# Reading a minibinder's interface with a TfoX N-terminal domain

The starting design is a 69-residue, three-helix minibinder that lays its second helix across a TfoX N-terminal domain-containing protein from Alphaproteobacteria.

Target: MAYDEGHATVMREDLFAAGDLPGSEEKRMFGGLCFLSFGNMVCGVHKGGGMYRVGPDRYETALALPGVEELSFTGRPMKGLVEVDDDVLGNDDTRKALTDLAMAFAATLPPKPPKKPKPAKGTQRKSR

Starting design: SEEDKEVKDILREAIKSAKKALKKGILSEKDKVAIFKAANILMALENDPLSPEAKALLNEAKSLVDKFQ

In silico complex, binder last:
Amino acid sequence: MAYDEGHATVMREDLFAAGDLPGSEEKRMFGGLCFLSFGNMVCGVHKGGGMYRVGPDRYETALALPGVEELSFTGRPMKGLVEVDDDVLGNDDTRKALTDLAMAFAATLPPKPPKKPKPAKGTQRKSR
Amino acid sequence: SEEDKEVKDILREAIKSAKKALKKGILSEKDKVAIFKAANILMALENDPLSPEAKALLNEAKSLVDKFQ
């Protein structure tokens, strides 16, 4: 198991303590766990830390929090996404503040379509 | 534009990273974290208005990342 189960648990608790995450689902991917709201990424945990989608308007506010950094993907930041290490995930104040920012941004996004034809490719056509 | 160029550069790096990981066969923990980040970057970009070139790169990157699932 690549991600820390304890960090996933506290991240989940933050999401539901701030209020129910509408349209919530969890998706395991690539040794990590992603939390979605109506198909839109909110936050996730991976080995060594986590990431939060706070969006462009809340980006500078998130970066001002202790230990919060621009997402580093091949040395390239992406505005609206931030990352943290395990120490920050263990800091209840910072982690909860990030969750609030990410949930506020997620509430601004249109739900992704609930049904997509792609998963029904060939193998799912057994209706008769 | 500068925003379009930055998005295309990120997408090209995601494609390059995914192709390199596919050639390795066995993924390190660092590789898994990189692909996790790439997958979430791609998911975020799905909601953005993208140039035709950026959209094509997004679709290519998604196709490559999907091979790890």

On helix 2, binder Phe36 sits against target strand residues including Met29, His46 and Met51, while binder Lys37 pairs with target Glu83. Helix 1 meets the target loop carrying Phe73, Thr74 and Arg76, and helix 3 leans on target Phe30.

Every structure and binding outcome here is a computational prediction, with nothing measured. Each design is compared with the working design, meaning the best one so far.

## Helix 2 and the target's strands

Problem: Is F36W/A38V, both in helix 2, a gain or a loss for binding?

Solution: Seemingly neither; the prediction is a wash. Binder Trp36 covers much the same surface as phenylalanine, apart from target Leu33, and Val38 touches target Phe73 as alanine does. Binder Ser17 gains contact with target Phe73, but Lys37 lets go of target Leu71 and Ser72. The extra bulk appears tolerated, and the starting design stays.

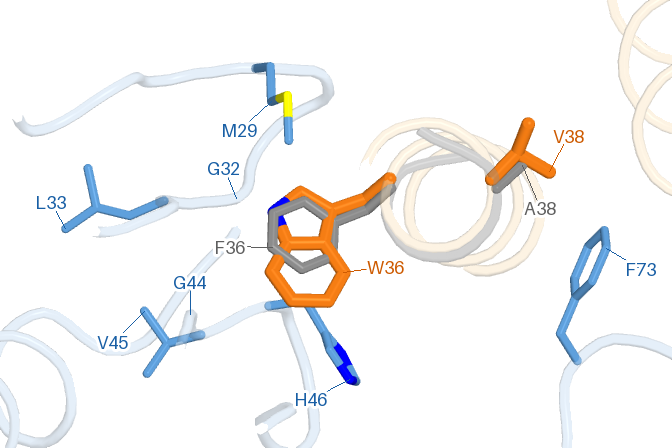
F36W/A38V near target Met29, His46 and Phe73, with old side chains gray, new ones orange and target residues blue. Each close-up shows one of several predicted models, with close polar atoms joined by dashes; only those that persist from model to model count as bonds in the text.

Problem: Would V33D/K37L, also in helix 2, be worth keeping?

Solution: No, predicted binding declines sharply. In the working design, Val33 rests against target His46 and Lys47, and Lys37 bonds to target Glu83 and the Ser72 backbone. The variant cannot be placed reliably, so its contacts are unknown. Leucine can form neither of lysine's polar bonds and aspartate is poor at nonpolar packing, so either mutation could be responsible.

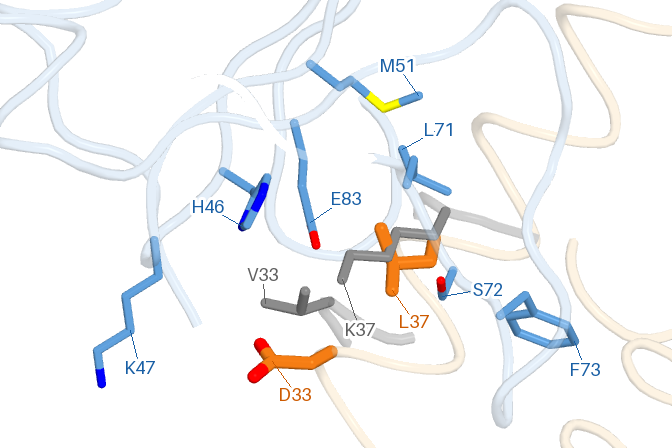
V33D/K37L with target His46, Lys47, Ser72 and Glu83.

## Along helices 1 and 2

Problem: Is E13H, in helix 1, bad news for binding?

Solution: No, it is predicted to be neither good nor bad. Binder His13 lies against target Thr74, as glutamate does, and adds a hydrogen bond to target Arg76. That bond brings no evident advantage, and the mutation is left out.

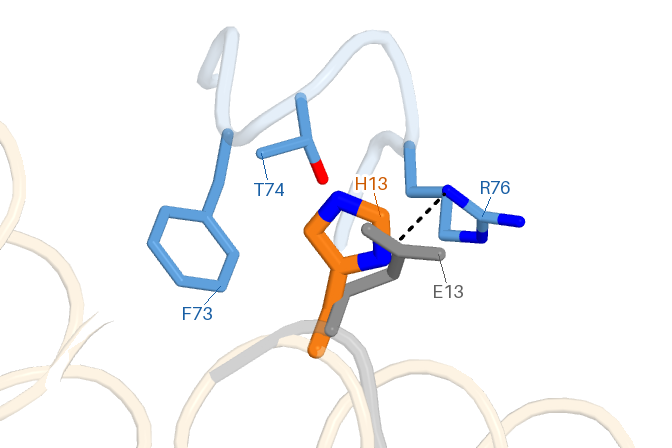
E13H beside target Phe73, Thr74 and Arg76.

Problem: True or false: with E13D/M43N, in helices 1 and 2, the binder no longer binds as well as the working design.

Solution: False; it is predicted to bind better. The shorter binder Asp13 adds a hydrogen bond to target Thr74. Binder Asn43 gives up methionine's contact with target Leu36 but hydrogen-bonds to the backbone of target Gly39 and Met41, while binder Asn47 gains contact with target Leu109. Short polar side chains seem to fit these partners, though neither mutation can be credited alone. Both enter the working design.

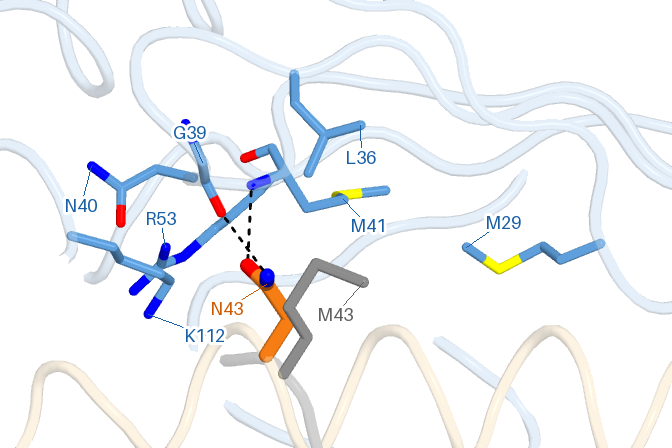
M43N among target Leu36, Gly39, Met41 and Lys112.

Problem: Is the L45K variant, altered in helix 2, a stronger binder than the working design?

Solution: No, it is modelled as weaker. Binder Leu45 nestles against target Met78, whereas lysine finds no lasting partner. Binder Lys37 also loses its hydrogen bond to the target Ser72 backbone. A charged side chain probably makes a poor cover for the oily methionine, and leucine stays.

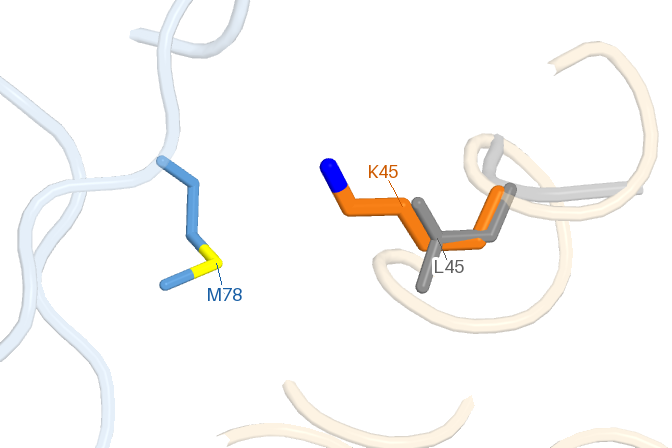
L45K next to target Met78.

## The flanking helices

Problem: Is I10D/F68D, in helices 1 and 3, likely to harm binding?

Solution: Yes, the predicted harm is large. Binder Ile10 lies against target Arg76 and Met78; aspartate instead forms a salt bridge with Arg76 and a hydrogen bond with target Thr74, while binder Asp13 loses its own bond to that threonine. Binder Asp68 still touches target Phe30 and bonds to its backbone, but binder Gln69 loses contact there. The new polar bonds probably cannot repay the lost hydrophobic packing, although the two mutations' shares are unresolved.

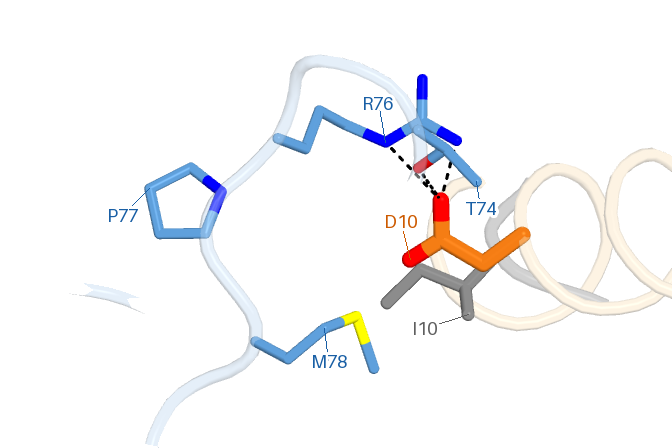
I10D with target Thr74, Arg76, Pro77 and Met78.

## The two ends of helix 2

Problem: Would you call N43K a gain or a loss for binding?

Solution: Seemingly a loss, by the prediction. Binder Lys43 retains the main-chain hydrogen bond to target Lys112 but forfeits asparagine's bonds to the target Gly39 and Met41 backbone. It also brings positive charge close to target Lys27. Lost bonds and repulsion may both contribute, and asparagine stays.

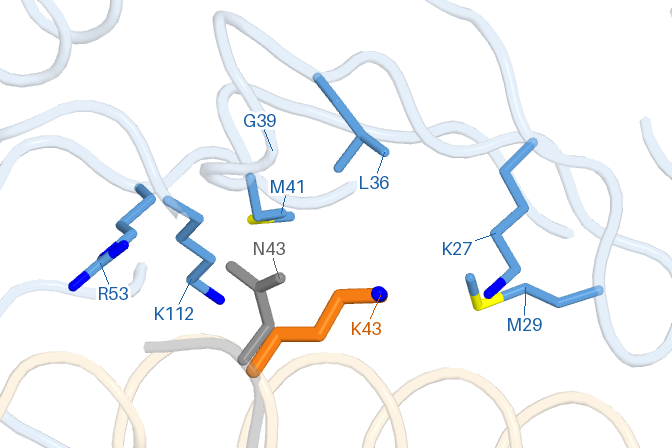
N43K near target Lys27, Gly39, Met41 and Lys112.

Problem: If V33Q were adopted, would it be worth keeping?

Solution: No, computed binding declines. Binder Gln33 hydrogen-bonds to the target Lys47 backbone, replacing valine's packing against target His46 and Lys47. New contacts from binder Lys37 to target Phe73 and binder Ala39 to target Met29 do not compensate. This spot appears to prefer a compact nonpolar side chain.

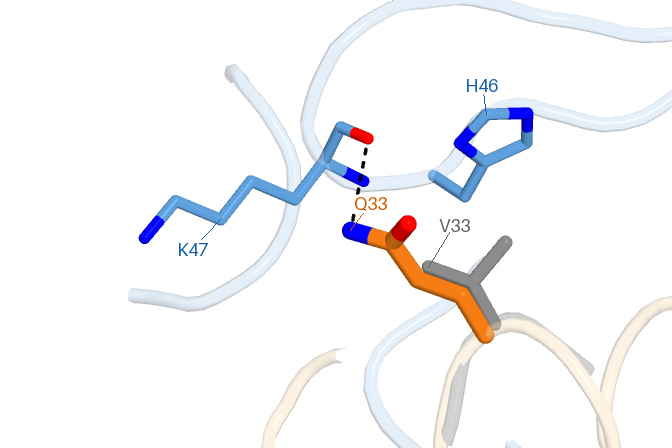
V33Q beside target His46 and Lys47.

Problem: Is A44L/E46H bad news for binding?

Solution: Yes, the prediction is very bad news. Binder Leu44 reaches target Met78 and Leu81 but loses alanine's main-chain hydrogen bond to target Arg53. Binder His46 touches target Lys112 without glutamate's salt bridge, and binder Asn47 loses its hold on target Asn40, Arg53 and Leu109. Added bulk, lost charge or both may unsettle this polar network.

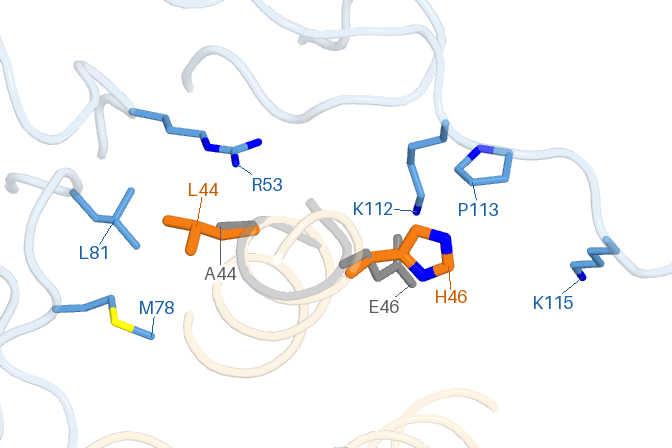
A44L/E46H with target Arg53, Met78, Leu81 and Lys112.

## Near the binder's termini

Problem: True or false: with E2M, in the N-terminal loop, the binder binds less well than the working design.

Solution: False; it is expected to bind better. Binder Glu2 has no consistent partner, whereas methionine settles against target Met78 and Lys79. Its flexible nonpolar chain plausibly extends the hydrophobic patch that binder Ile10 and Leu45 form around target Met78. E2M joins E13D/M43N in the working design.

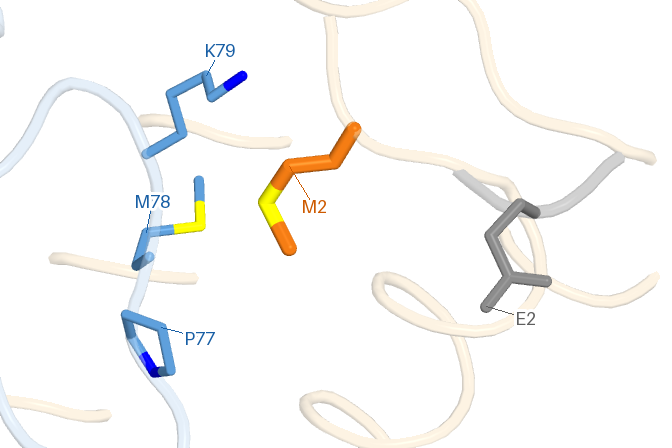
E2M near target Pro77, Met78 and Lys79, with the old binder laid onto the new pose.

Problem: Does F68L, in helix 3, give a stronger binder than the working design?

Solution: Yes, it is predicted to be stronger. Binder Leu68 meets target Phe30, as phenylalanine does. Elsewhere, binder Phe36 gains contact with target Cys34, and binder Ala39 parts from target Phe30. The smaller side chain may let helix 2 settle differently, but the contacts offer no clear explanation. F68L is carried forward.

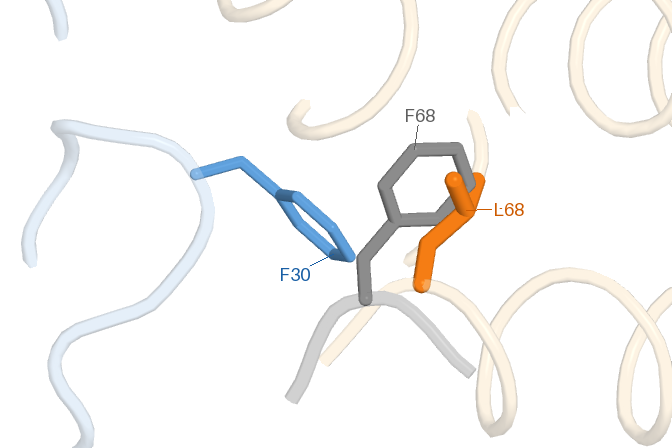
F68L against target Phe30.

Problem: Is D9E, in helix 1, likely to harm binding?

Solution: No, it is modelled as neutral. Both acidic side chains lie against target Arg76 and form a salt bridge with it. The flexible arginine presumably accommodates either length, and the binder keeps Asp9.

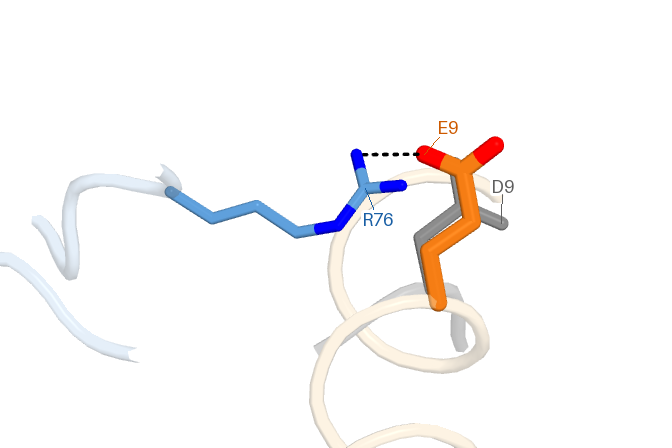
D9E beside target Arg76.

## The face of helix 2 and its neighbors

Problem: Is E29L/L68F, in helices 2 and 3, a gain or a loss for binding?

Solution: Seemingly neither; computed binding is about level. Binder Leu29 touches target Lys47 as glutamate does, and the restored Phe68 stays against target Phe30. That target ring gains binder Leu27 as a neighbor but loses Val65 and Gln69, and binder Phe36 loses target Cys34. E29L might offset the return to phenylalanine, but it is not tested alone. The working design stands.

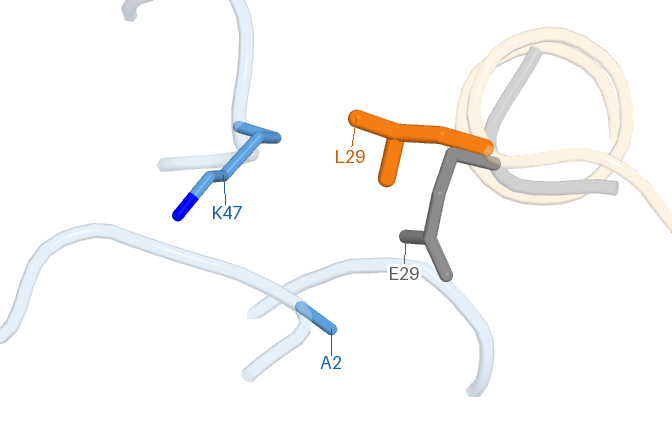
E29L with target Ala2 and Lys47.

Problem: Would K37R be worth keeping for binding?

Solution: Not especially; predicted binding barely changes. Binder Arg37 preserves the salt bridge to target Glu83 and the contact with Leu71. It gains packing against target Met51 but loses the hydrogen bond to the Ser72 backbone. Either long, positive side chain seems adequate, and lysine remains.

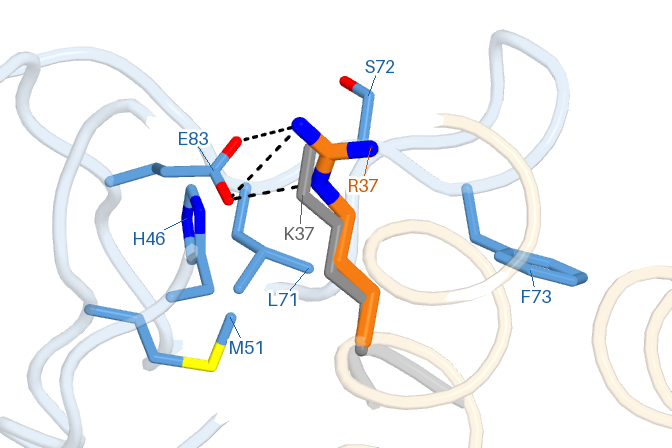
K37R among target Met51, Leu71, Ser72 and Glu83.

Problem: Is S17A/I35F, in helices 1 and 2, bad news for binding?

Solution: No, in the prediction it is neither good nor bad. Binder residue 17 only grazes target Phe73 in either form, and Phe35 takes over isoleucine's contact with target Phe30. Binder Leu27 also reaches that ring, while contacts from binder Glu29 to target Lys47 and binder Lys37 to target Ser72 lapse. These shifts may cancel, and neither mutation is kept.

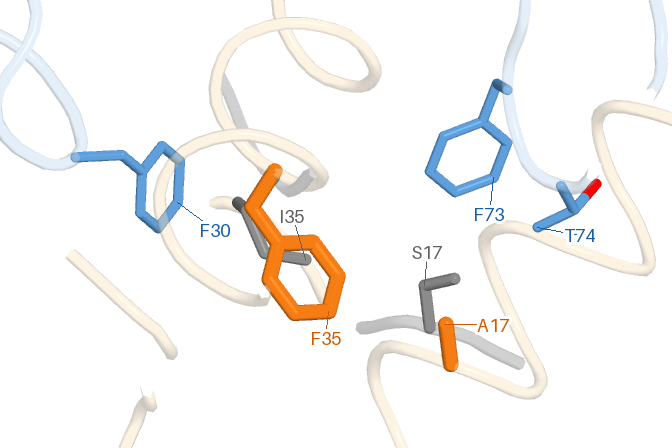
S17A/I35F with target Phe30, Phe73 and Thr74.

Problem: True or false: with N40V, in helix 2, the binder no longer binds as well as the working design.

Solution: False; it is predicted to bind about as well. Binder Val40 keeps asparagine's contacts with target Met41 and Met51 and adds Leu81, while binder Phe36 slips from target Gly44 and Val45. Valine looks suited to these nonpolar neighbors, but the nearby losses may offset any benefit. Asparagine stays.

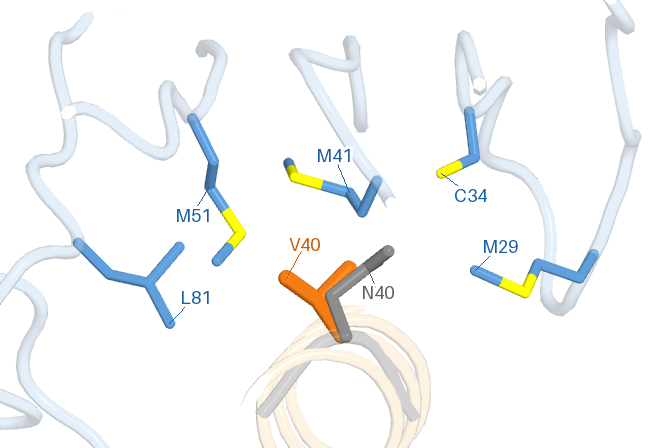
N40V among target Met41, Met51 and Leu81.

## The whole interface

The best design overall carries E2M/E13D/M43N/F68L. It ranks far above the start in predicted binding, and its interface is modelled with confidence.

Final design: SMEDKEVKDILRDAIKSAKKALKKGILSEKDKVAIFKAANILNALENDPLSPEAKALLNEAKSLVDKLQ

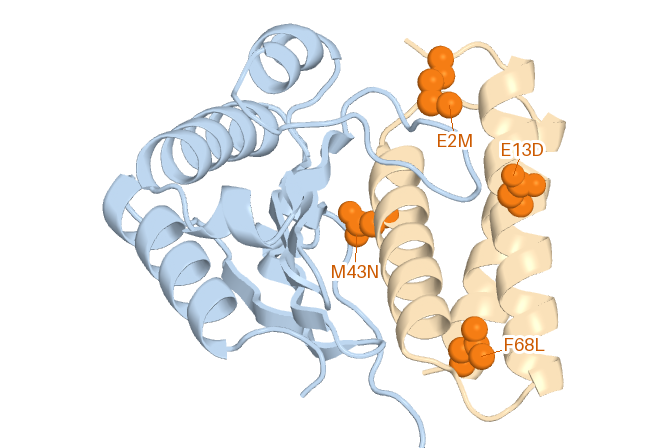
The final complex, with the target pale blue, the binder pale orange and the side chains that differ from the start as orange spheres.

The predictions favor a hydrophobic center, with an aromatic residue at binder position 36 against the target's strands and a compact valine at 33. Binder Met2, Ile10, Ile41 and Leu45 supply nonpolar cover for target Met78. Binder positions 35, 65 and 68 do the same for target Phe30, with leucine preferred to phenylalanine at 68 when changed alone. Position 40 accepts asparagine or valine.

Around this center, they favor polar groups matched to their partners: an acid at binder position 9 for target Arg76, lysine or arginine at 37 for target Glu83, and the combination of binder Asp13 and Asn43 for target Thr74 and the Gly39 and Met41 backbone. They also favor keeping binder Ala44 and Glu46 together, beside target Arg53 and Lys112.

The changes to avoid, by these predictions, are lysine at binder position 43 near target Lys27, disruption of the polar network around binder Asn47, and charged or polar replacements for hydrophobic contacts, even when they add a hydrogen bond.